A binder for this cAMP phosphodiesterase from Synechococcales faces a mixed chemical problem. The site is mostly helical, with nonpolar side chains lying among charged and polar ones, so covering the first kind risks stripping water from the second. The binder is a nanobody, numbered sequentially along its chain, as is the target. All structures here are computed rather than measured, as is every verdict on whether a mutation strengthens, weakens or preserves binding.

Target sequence: MVPVVMARDATDSKSASNDDIFLYSGIGSSYVCNARAAGIEFPKAVGIAAATYVQVLNGRHGGQVASAGNEKLSNEQLFAGAEFQVITGALQYCPKDVPTDVKSRVEEAIKRTKQKASE

Starting nanobody: QVKLEESGGGLVQAGRSLRLSCAASEHLSDFFITGWFRQAPGKERESVAVISTLTGSTSYADSVKGRFTISRDNAKKTLYLQMNSLKPEDTAVYYCAAIGLDDIAPISWGQGTQVTVSS

Each mutant is made from, and compared with, the working design, meaning the best so far. Mutations are always in the nanobody.

## Mutant 1

With T to W at position 53, in CDR2, the nanobody is predicted to associate about as readily as the working design. T53 only grazes target R105. W53 makes a backbone hydrogen bond to it, and binder S29 gains one to target R112, but these bring no net benefit. T53 stays.

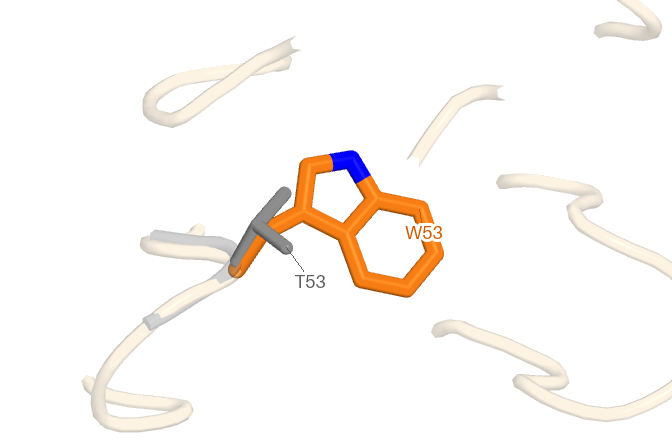
T to W at position 53, with the old side chain gray and the new orange; target residues, blue in other close-ups, are too distant to draw. Each close-up shows one of several predicted models, with close polar atoms joined by dashes; some don't hold up in repeat predictions, and the text doesn't count them.

## Mutant 2

After I to Y at position 33, in CDR1, predicted binding deteriorates. I33 rests on target A80. Tyrosine also reaches F79 and E83, hydrogen-bonding to the latter, but binder S47 and T55 lose their bonds to target E76 and E83. The larger ring may disturb more than it adds.

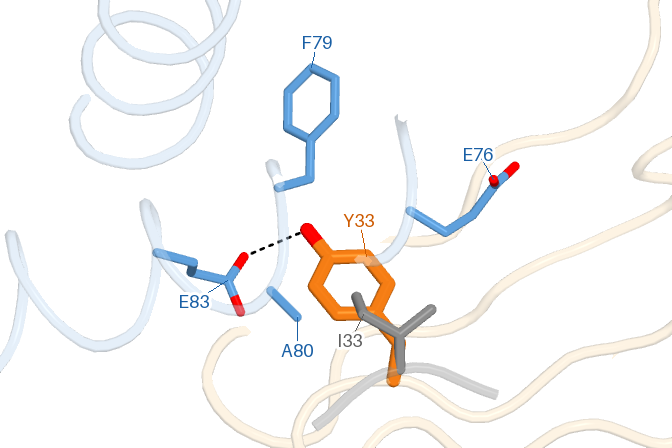
I to Y at position 33, beside target E76, F79, A80 and E83.

## Mutant 3

I to V at position 107, in CDR3, gives a large loss of predicted affinity. I107 lies against target Q77, and with one carbon fewer there, no reliable complex emerges. Isoleucine's full reach may be needed, although one contact hardly explains so large an effect.

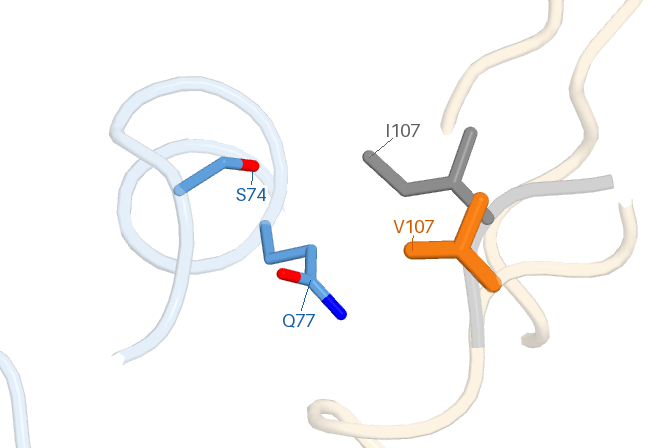
I to V at position 107, near target S74 and Q77.

## Mutant 4

The mutant with L to I at position 54, in CDR2, is expected to bind far less strongly. L54 nestles among target F84, I87, R105 and V106, and its backbone hydrogen-bonds to R105. The isomer cannot be placed on the target with confidence. Isoleucine branches nearer the backbone, so shape probably matters as well as hydrophobicity.

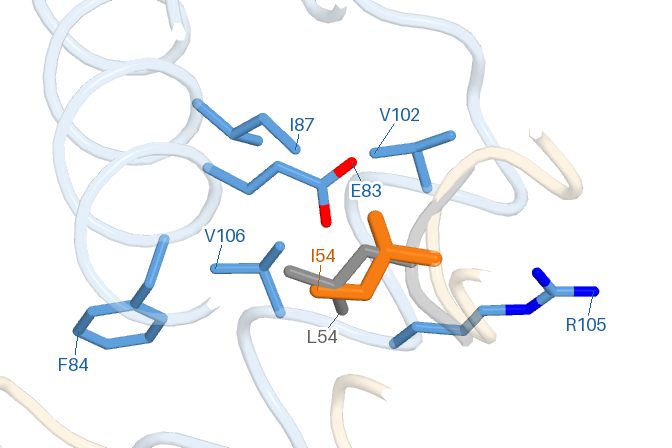
L to I at position 54, among target F84, I87, R105 and V106.

## Mutant 5

With L to H at position 54, the nanobody is predicted to associate far less readily. Again the model settles on no bound arrangement. A flat, polar ring seems a poor substitute for leucine in this largely nonpolar pocket.

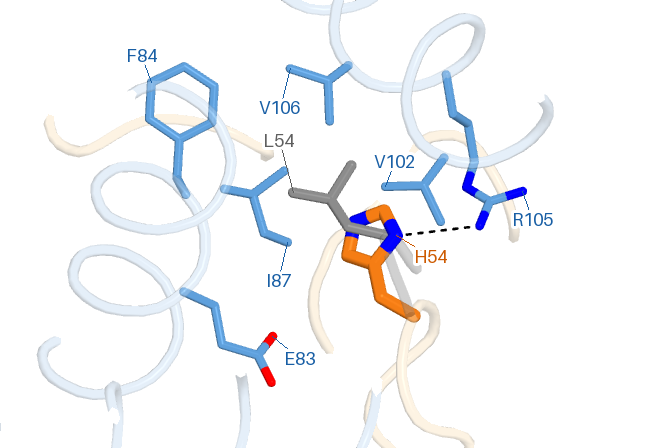
L to H at position 54, with target F84, I87, R105 and V106.

## Mutant 6

After F to L at position 32, in CDR1, predicted binding improves greatly. Both side chains contact target A80 and F84, so the visible gains lie elsewhere: binder H27 now meets target R112, and binder L101 meets F84 and T113. The smaller leucine may let neighboring loops settle closer. This mutant becomes the working design.

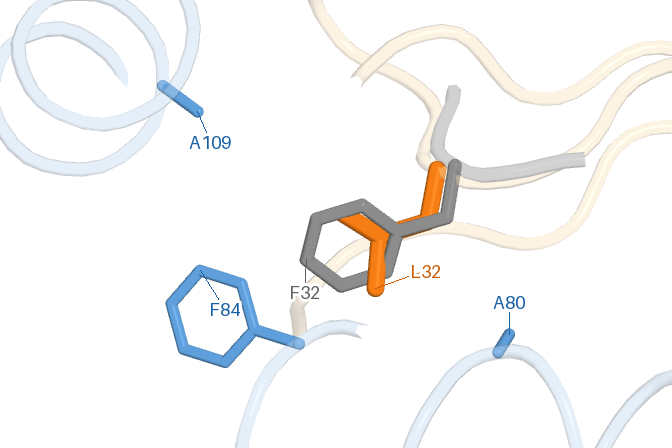
F to L at position 32, beside target A80, F84 and A109.

## Mutant 7

S to Y at position 52 and T to Q at position 53 together give a loss of predicted affinity. In CDR2, Y52 trades serine's hydrogen bond to target E83 for packing against F79 and E83, while Q53 bonds through the backbone to R105. Binder S29 and I104 gain hydrogen bonds, but T55 loses its own to E83. Depriving that carboxylate of two partners may be costly, though the mutations cannot be judged separately.

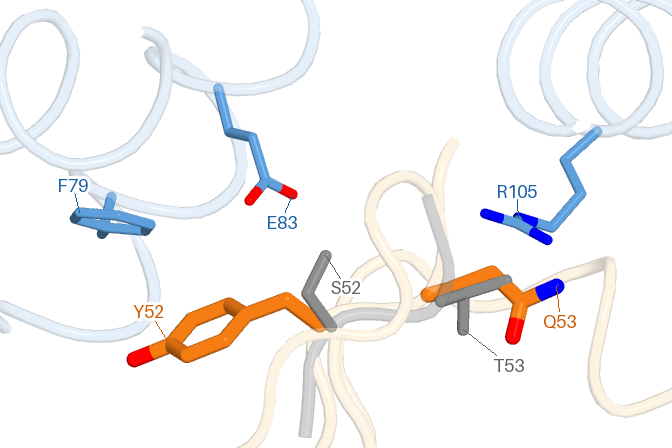
S to Y at position 52 and T to Q at position 53, with target F79, E83 and R105.

## Mutant 8

The mutant with I to N at position 107 is expected to bind far less strongly. Asparagine keeps no stable contact with target Q77, and in CDR1, E26 and D30 lose salt bridges to target K116 while H27 leaves R112. Taken with the valine result, this suggests that a sufficiently long nonpolar side chain here steadies the whole interface.

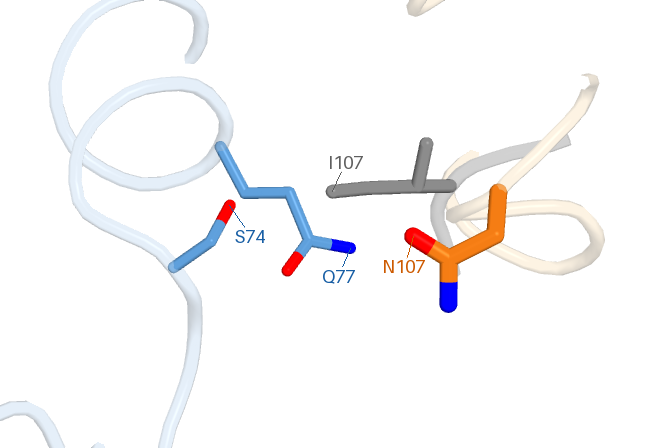
I to N at position 107, near target S74 and Q77.

## Mutant 9

With L to S at position 54, the nanobody is predicted to associate far less readily. No dependable complex is found. Serine would leave the space among target F84, I87 and V106 mostly empty, and like isoleucine and histidine it lacks leucine's shape.

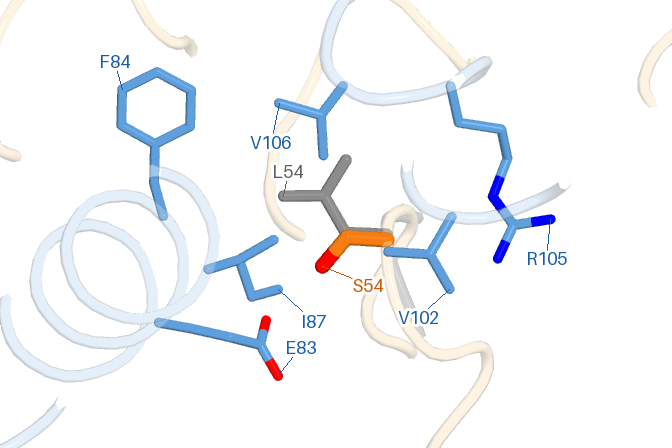
L to S at position 54, among target F84, I87, R105 and V106.

## Mutant 10

After T to Y at position 55, in CDR2, predicted binding deteriorates sharply. T55 hydrogen-bonds to target E83, whereas the mutant has no convincing bound structure. Tyrosine also carries a hydroxyl, but much farther out, on a ring that may not fit.

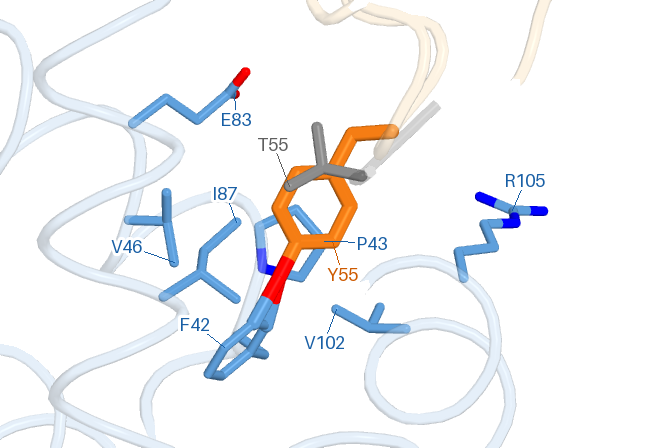
T to Y at position 55, with target P43, V46, E83 and I87.

## Mutant 11

L to T at position 32 gives a large loss of predicted affinity. Threonine keeps target A80 but misses F84. Despite new contacts from binder I99 and D103, the links from H27, D30 and T55 to target R112, K116 and E83, respectively, are lost. Threonine appears too small or polar, where phenylalanine was perhaps too bulky.

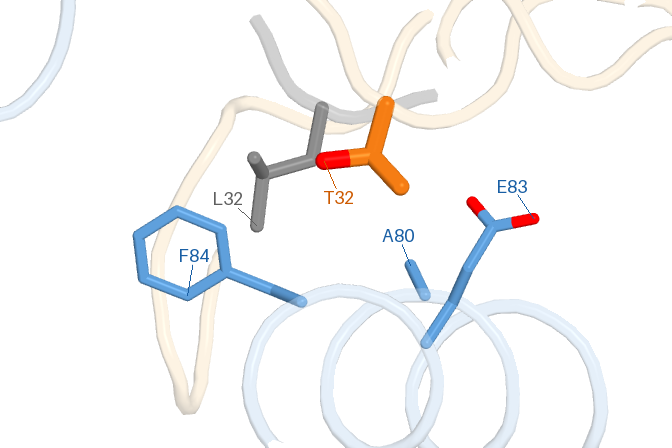
L to T at position 32, beside target A80, E83 and F84.

## Mutant 12

The mutant with D to H at position 102, in CDR3, is expected to bind about as strongly as the working design. Either residue merely brushes target T113, which probably explains why removing the negative charge matters little. D102 stays.

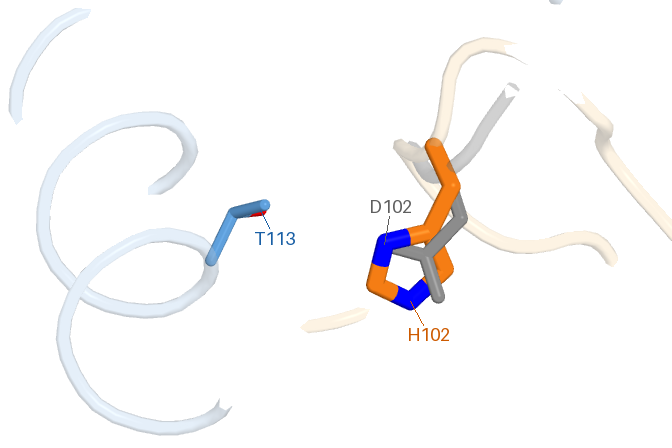
D to H at position 102, near target T113.

## Mutant 13

With I to L at position 33, the nanobody is predicted to associate more readily. In the working design, I33 touches target F79 and A80; leucine keeps A80 and exchanges F79 for E76. Its shape may suit this helix better, without tyrosine's bulk. L33 joins L32 in the working design.

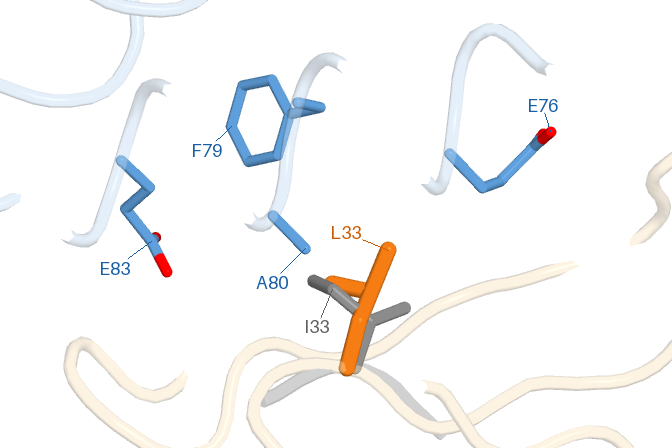
I to L at position 33, beside target E76, F79, A80 and E83.

## Mutant 14

After D to Y at position 30 and S to N at position 52, predicted binding deteriorates sharply. D30, in CDR1, packs against target R112 and forms a salt bridge with it, while S52 hydrogen-bonds to target E83. The double mutant yields no trustworthy complex. Tyrosine cannot replace the charge and asparagine may misplace the hydrogen bond, but either or both could be responsible.

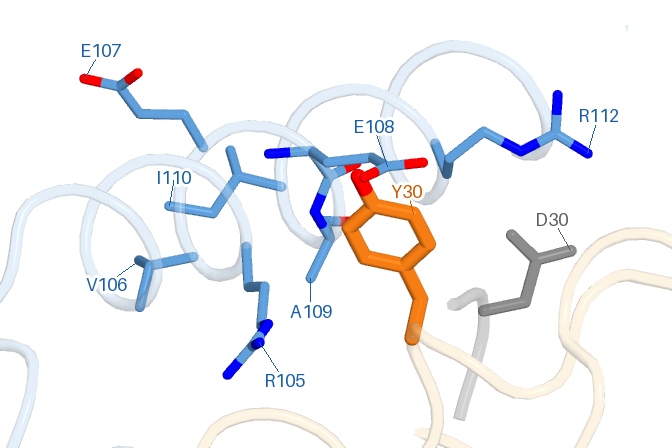
D to Y at position 30, overlaid on the working design's pose, near target E108, A109 and R112.

## Mutant 15

S to E at position 29 and L to F at position 32 together give a loss of predicted affinity. Like serine, E29 only skims target A109 and R112, forming no salt bridge. F32 contacts target F84 but not A80, while binder L33 gains target F79. The result agrees with the earlier preference for L32, although E29 may contribute.

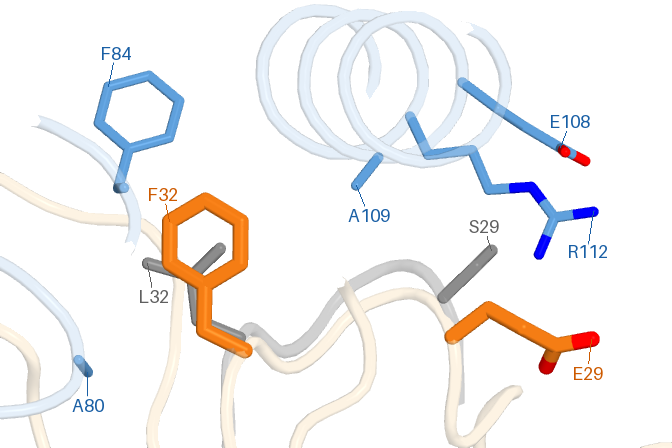
S to E at position 29 and L to F at position 32, with target A80, F84, E108, A109 and R112.

## Mutant 16

The mutant with T to N at position 53 and P to K at position 106 is expected to bind more strongly. Before and after, these positions only graze target R105 and Q77, respectively. Binder I104 gains packing and a backbone hydrogen bond with Q77, while T55 leaves target P43 and V46, and L101 leaves T113. Removing proline may let CDR3 adjust, but neither mutation can be credited alone. Both enter the working design.

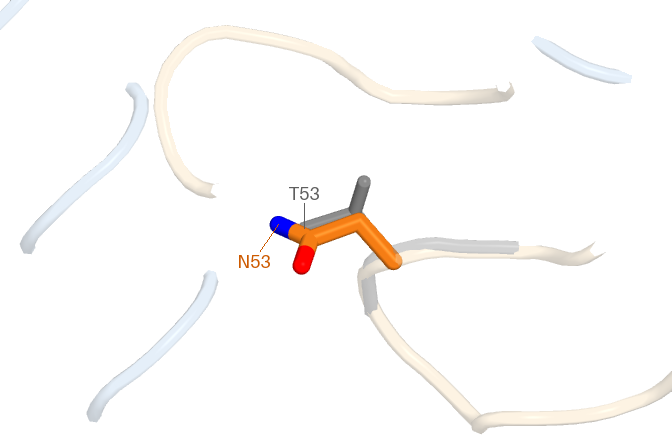
T to N at position 53, with no target residue near enough to draw.

## Mutant 17

With I to K at position 99, in CDR3, the nanobody is predicted to associate far less readily. I99 lies against target E76 and Q77; lysine touches Q77 and A80, without a salt bridge to E76. Binder T55 and I104 regain earlier contacts, but I104 loses its hold on Q77 and H27 leaves target R112. Burying an unpaired charge is a plausible cost. I99 stays.

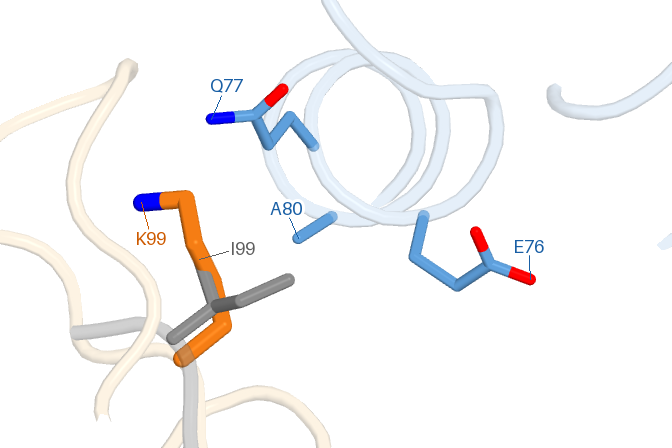
I to K at position 99, beside target E76, Q77 and A80.

## The final design

Mutant 16 is the best overall, carrying L32, L33, N53 and K106. Its interface is modelled with confidence, and its predicted binding is far better than that of the starting nanobody.

Final sequence: QVKLEESGGGLVQAGRSLRLSCAASEHLSDFLLTGWFRQAPGKERESVAVISNLTGSTSYADSVKGRFTISRDNAKKTLYLQMNSLKPEDTAVYYCAAIGLDDIAKISWGQGTQVTVSS

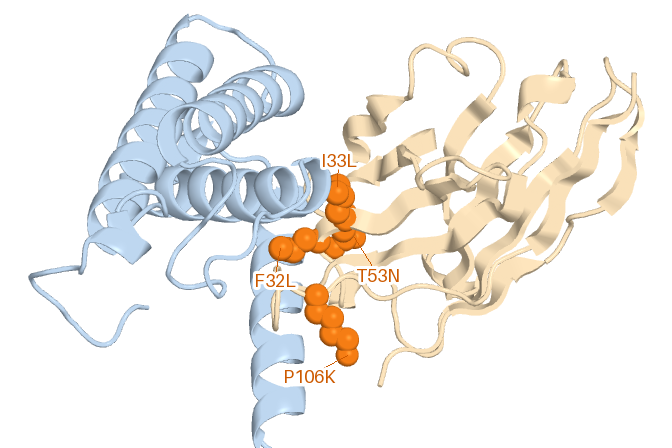
The final complex, with the target pale blue, the nanobody pale orange and the mutated side chains as orange spheres.

The predictions favor aliphatic side chains of closely matched shape. These are leucine at binder position 54, among target F84, I87, R105 and V106; leucine at 32, over A80 and F84; leucine at 33, against E76 and A80; and isoleucine at 99 and 107, beside Q77.

The favored design also supplies the target's polar groups with partners. The small hydroxyl residues S52 and T55 bond to target E83, framework S47 to E76, and the backbone of I104 and A105 to Q77. Acidic E26 and D30 pair with target K116 and R112, although their individual worth is untested.

Binder positions 53 and 102 appear tolerant of change. The predictions argue against aromatic bulk at 32, 33 and 55, shorter side chains at 32 and 107, lysine at 99, and every replacement tried for L54.